# Mutations in a minibinder against sporulation protein YabP

The target was the sporulation protein YabP from Clostridiaceae, or possibly one domain of it.

Target sequence: MEGEKNINRFDKHSIKLDARKKLELTGVVEVISFSEESVTLETCMGGLLIKGSNMKVSVLNVENGDMCIDGFINSLAYVSKDKTKKESILKKMFK

Starting binder, 63 residues: PPTLAERGLIQAKRLLARQGVPAAKDAEDFVRRVKKNHPGLSEPEVASRAQIFALDLVVEAQQ

Predicted starting complex, target first:
Amino acid sequence: MEGEKNINRFDKHSIKLDARKKLELTGVVEVISFSEESVTLETCMGGLLIKGSNMKVSVLNVENGDMCIDGFINSLAYVSKDKTKKESILKKMFK
Amino acid sequence: PPTLAERGLIQAKRLLARQGVPAAKDAEDFVRRVKKNHPGLSEPEVASRAQIFALDLVVEAQQ
């Protein structure tokens, strides 16, 4: 059990962005919302808002929290897990 | 506690609901078909397929 117990599931989060076209993520807990221009994820390090164009999911592994988004990436922004407080902050940032 | 496949289906249904896609029953039916047609799939594999199914429907609804 040691080798499979916690091998990068929900306790490590990393991102790798290749050529602004392929975004690989680990530690994804849940996909909150998804469109070709806007993706909101919950990760083990907090919420993550991704903006871009023509975004599609090419890989999603629920067991280890790995995810790959193909498309063109404009921005990535982390937000807190307290959605009420951070929703207000996000509104101010995007006015 | 829910199995990994059950959690994957719960998350898929939540995504569909948040996105206004009324396909919760379709997701349940999909998981049932996947398990029936592919009895050798592990719980994580079923869960991942459920999430992809929901994501595909969300993208279709936005065309």
């Amino acid at each position: 059990m040691e080798g499979e117990k916690n091998i990068n599931r929900f306790d490590k989060h990393s991102i790798k962005l290749d050529a602004r076209k392929k975004l690989e993520l680990t530690g994804v807990v849940e996909v909150i919302s998804f469109s070709e221009e806007s993706v909101t994820l919950e990760t083990c390090m907090g919420g993550l808002l991704i903006k871009g164009s023509n975004m599609k999911v090419s890989v999603l592994n629920v067991e280890n929290g790995d995810m790959c988004i193909d498309g063109f990436i404009n921005s990535l922004a982390y937000v807190s897990k307290d959605k009420t407080k951070k929703e207000s902050i996000l509104k101010k940032m995007f006015k | 506690p829910p199995t990994l496949a059950e959690r994957g289906l719960i998350q898929a249904k939540r995504l569909l609901a948040r996105q206004g896609v009324p396909a919760a029953k379709d997701a349940e039916d999909f998981v049932r078909r996947v398990k029936k047609n592919h009895p050798g799939l592990s719980e994580p594999e079923v869960a991942s397929r459920a999430q992809i199914f929901a994501l595909d429907l969300v993208v279709e609804a936005q065309q």

The site comprised two stretches of YabP, V29 to E36 and V57 to E63, each running from strand into loop. The binder faced them with helices 1 and 3. All structures and changes in binding were predicted by computation, and none was confirmed by measurement. Each design was made from, and compared with, the best so far, called the parent sequence.

## Design 1: A47W

Binder A47, in helix 3, rested against target V62. According to the model, A47W likely diminished binding greatly. No reliable pose emerged, perhaps because the indole had too little room.

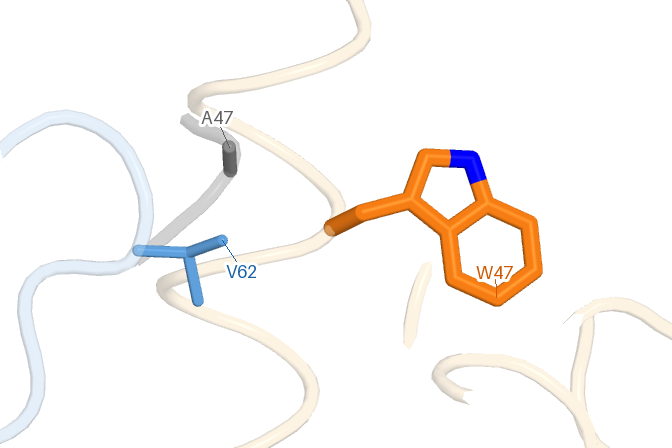
A47W beside target V62, with the old side chain gray, the new one orange and the target residue blue. Throughout, dashed lines are the polar contacts of just the one model drawn; the text counts only contacts that most of the models share.

## Design 2: Q51E

Binder Q51, in helix 3, lay against target L60. In summary, Q51E was a large predicted setback. The binder could not be placed confidently, and burying a charge against leucine may have been too costly.

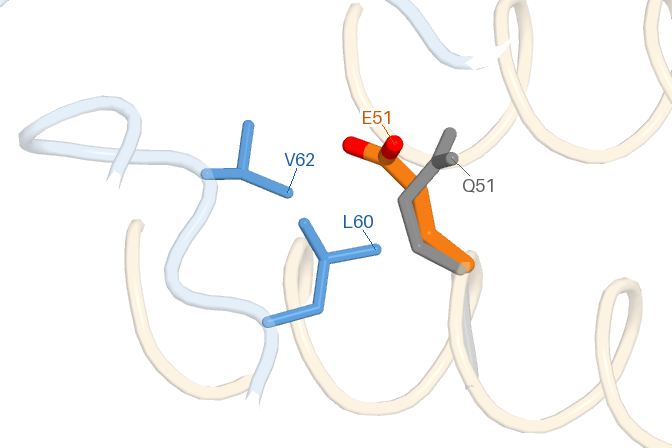
Q51E laid onto the parent pose, with target L60 and V62.

## Design 3: Q19F

Binder Q19, in helix 1, touched target S33 and hydrogen-bonded to the F34 backbone. With Q19F introduced, the computed verdict was severe impairment. The pose was uncertain, plausibly because phenylalanine adds bulk and cannot make that hydrogen bond.

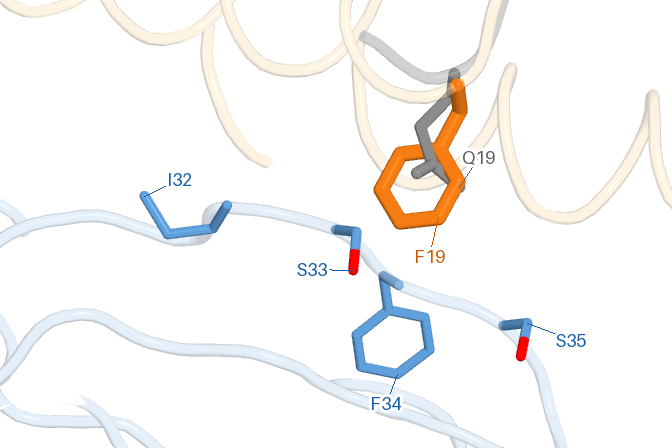
Q19F laid onto the parent pose, with target I32, S33, F34 and S35.

## Design 4: S48H

Binder S48, in helix 3, hydrogen-bonded to the target backbone at L60 and V62. The model indicated that S48H likely weakened binding sharply. It gave no dependable pose. A ring probably could not fit where the small hydroxyl reached the backbone.

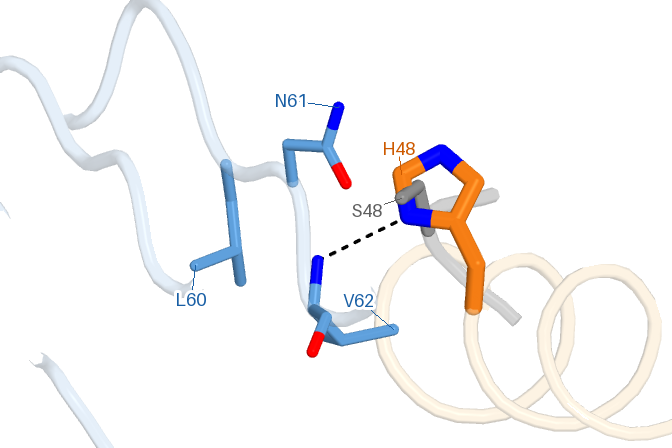
S48H with target L60, N61 and V62.

## Design 5: R18P

Binder R18, in helix 1, formed a salt bridge with target E30 and leaned on I32. R18P amounted to a major predicted setback. No convincing complex resulted. Proline removed the charge and may also have distorted the helix.

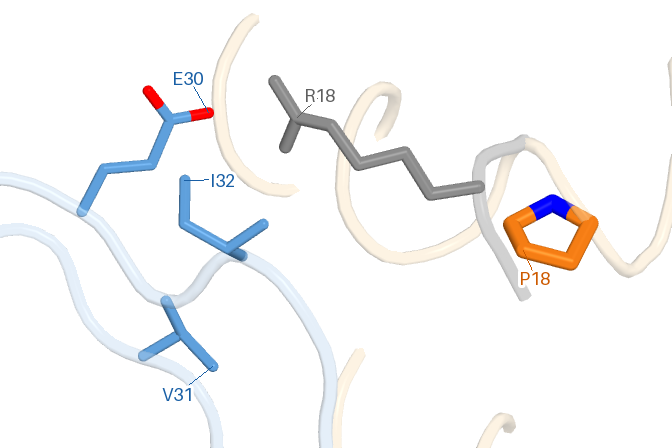
R18P laid onto the parent pose, with target E30, V31 and I32.

## Design 6: Q51V

Binder Q51, against target L60, was changed to valine. The predicted verdict for binding was improvement, and Q51V entered the parent sequence. Valine touched both target L60 and V62. Together with Q51E, this suggested that the patch preferred a nonpolar partner.

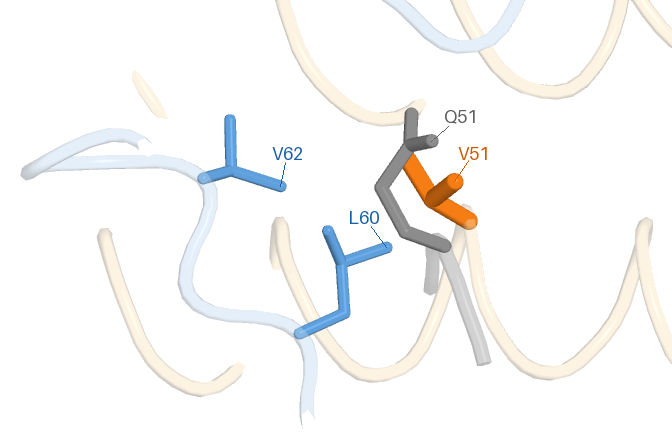
Q51V with target L60 and V62.

## Design 7: Q11M and A47Y

Binder Q11, in helix 1, hydrogen-bonded to the target V29 backbone and touched E30, while binder A47 met target V62. By the model's account, the pair likely reduced binding greatly. M11 kept the E30 contact without the hydrogen bond, Y47 only grazed V62, and binder L15 lost target S33. Either the missing bond or the bulky ring could have been responsible.

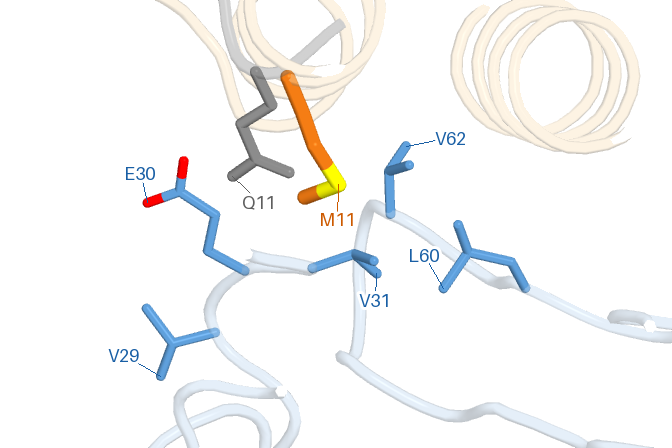
Q11M with target V29, E30, V31, L60 and V62.

## Design 8: V58M

Binder V58, in helix 3, made only marginal contact with target F34. Overall, V58M was a large computed setback. No trustworthy pose was found, and the slight original contact did not explain the result.

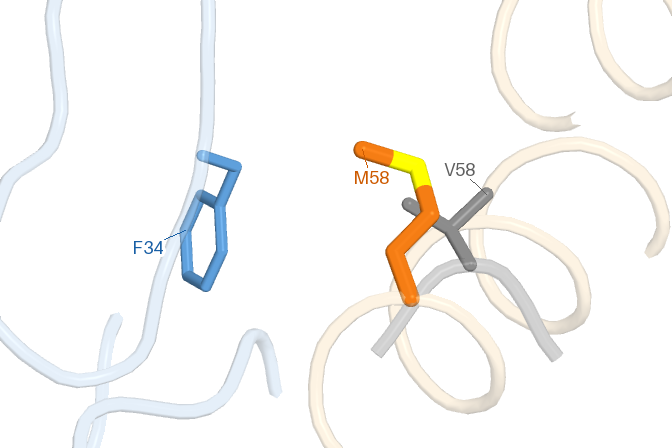
V58M with target F34.

## Design 9: R7W

Binder R7, in helix 1, sat near the like charge of target R9. With R7W in place, binding was predicted to be impaired. W7 reached target V62, but two hydrogen bonds disappeared: binder Q11 to the target V29 backbone, and binder Q63 to target E36. These losses may have outweighed the new packing.

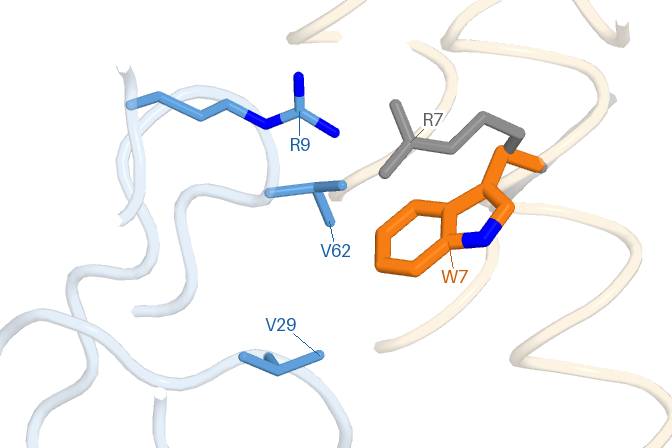
R7W with target R9, V29 and V62.

## Design 10: R7Y and L15F

In helix 1, binder R7 lay near target R9, and binder L15 touched target S33. The model suggested that these mutations likely diminished binding severely. The pose was unresolved. Aromatic bulk may have crowded the interface, though neither mutation was tested alone.

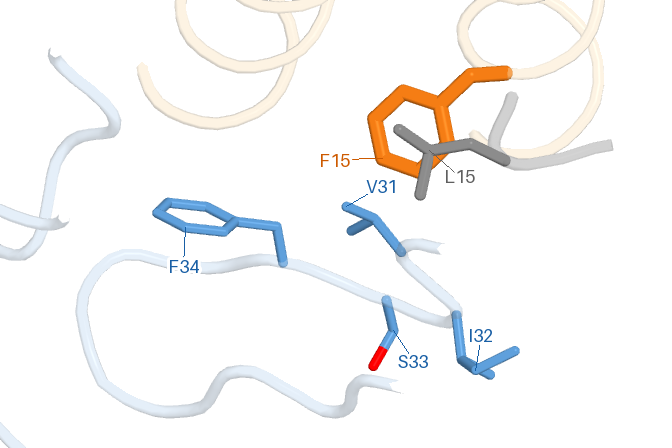
L15F with target V31, I32, S33 and F34.

## Design 11: R18A

In the parent sequence, binder R18 paired with target E30, touched I32 and hydrogen-bonded to its backbone. In short, R18A was a large predicted setback. A18 made no lasting contact, and binder Q11 lost its bond to target V29. Binder L15 left target S33, and binder R7 no longer lay near target R9. Since alanine suits helices, losing the arginine probably hurt both here and in R18P.

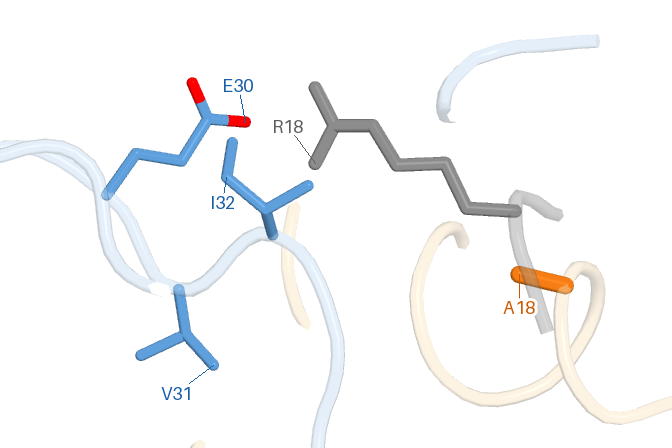
R18A with target E30, V31 and I32.

## Design 12: A47G

Binder A47, against target V62, was changed to glycine. The computed verdict was a large improvement, and A47G joined Q51V in the parent sequence. G47 scarcely met V62. Binder V51 lost that target residue, binder Q63 lost its bond to target E36, and binder R7 was no longer close to target R9.

The contacts did not readily explain the gain. Relief of crowding would fit the poor results with tryptophan and tyrosine here, and reduced charge repulsion may have helped.

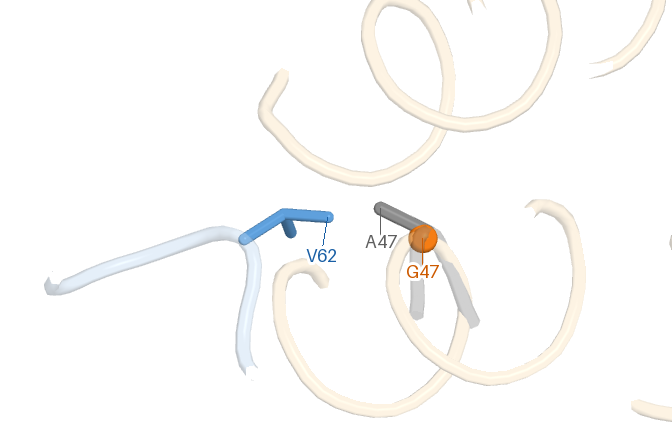
A47G with target V62.

## Design 13: I52L and L55I

In helix 3, binder I52 contacted target L60, and binder L55 contacted target F34 and V57. According to the model, the pair likely enhanced binding, and both mutations were carried forward. The old contacts held, while L52 added target V57 and I55 added target V31. Binder L15 also gained V31, although binder R14 stopped packing against target E30. The reshaped side chains probably fitted the hydrophobic strands better, but their contributions could not be separated.

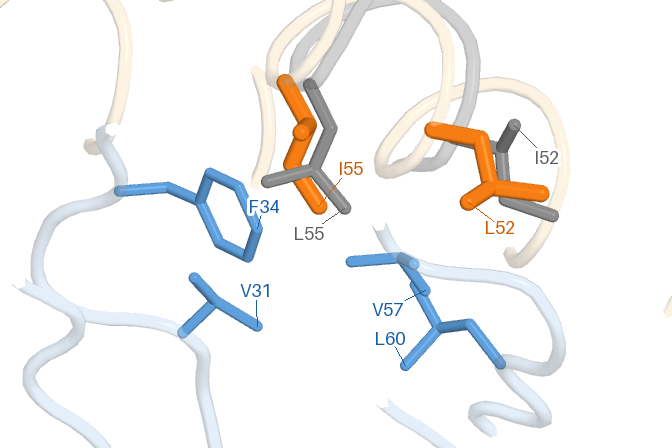
I52L and L55I with target V31, F34, V57 and L60.

## Design 14: P44T

Binder P44, in helix 3, rested on target E63. On balance, P44T was predicted to be neutral, and the parent sequence stayed. T44 kept the contact and added a hydrogen bond to E63, which may have merely replaced bonds to water.

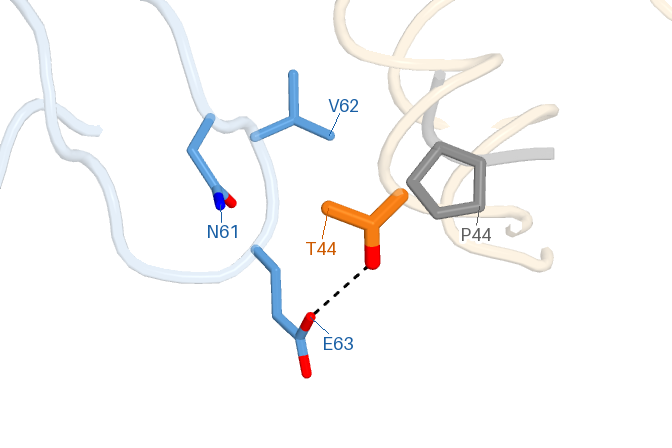
P44T with target N61, V62 and E63.

## Design 15: P22D and H38N

Binder P22 and H38 lay in loops without persistent target contacts. With both mutations introduced, the predicted verdict was essentially no change, and neither was kept. The new residues also stayed off the target, the likely reason they mattered little.

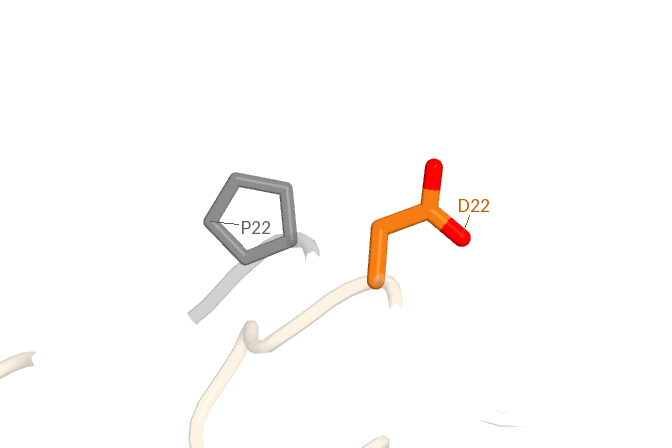
P22D, with no target residue close enough to be drawn.

## Design 16: L15T and Q19K

Binder L15 touched target V31 and S33, while binder Q19 touched target S33 and bonded to the F34 backbone. The model indicated that the pair likely weakened binding greatly. T15 traded its packing for a hydrogen bond to the V31 backbone, and K19 only brushed S33. The new bond apparently could not repay the losses, though neither mutation was isolated.

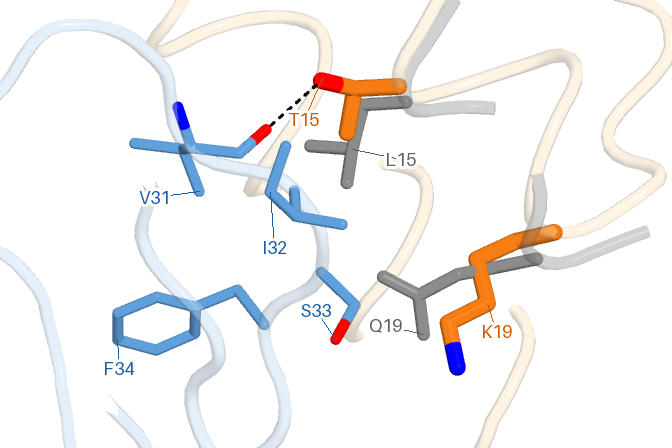
L15T and Q19K with target V31, I32, S33 and F34.

## The final sequence

The best was design 13, carrying A47G, Q51V, I52L and L55I. It was predicted to bind far better than the start, with a confidently modelled interface.

Final binder: PPTLAERGLIQAKRLLARQGVPAAKDAEDFVRRVKKNHPGLSEPEVGSRAVLFAIDLVVEAQQ

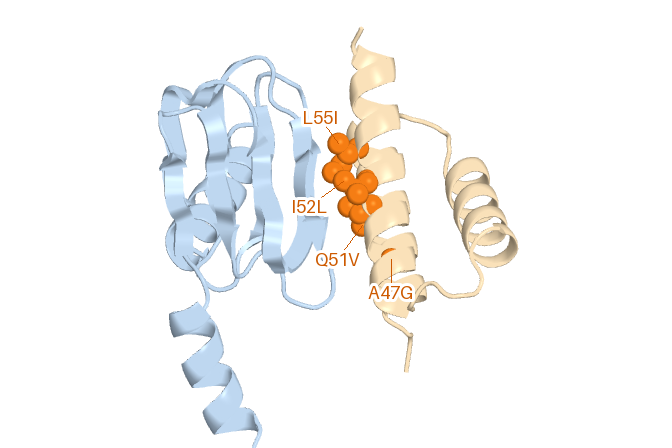
The final complex, with the target pale blue, the binder pale orange and side chains that differ from the start as orange spheres.

## What YabP wanted from a binder

On binder helix 3, the predictions favored aliphatic side chains, V51, L52 and I55, over the hydrophobic surface of target V31, F34, V57 and L60. Binder V59 extended that packing at F34. Near target V62 they favored small residues: glycine at binder position 47, and serine at 48 to hydrogen-bond to the backbone.

On helix 1, they favored keeping R18, which joined binder R14 in salt bridges to target E30, and L15 against target V31 and S33. Binder glutamines supplied further backbone hydrogen bonds, Q11 to target V29, and Q19 and Q62 to target F34. Binder R14, V59 and Q62 were never varied, so their roles rested on modelled contacts alone.

The predictions argued against rings at binder positions 7, 19, 47 and 48, a negative charge at 51, methionine at 58 and removal of the arginine at 18.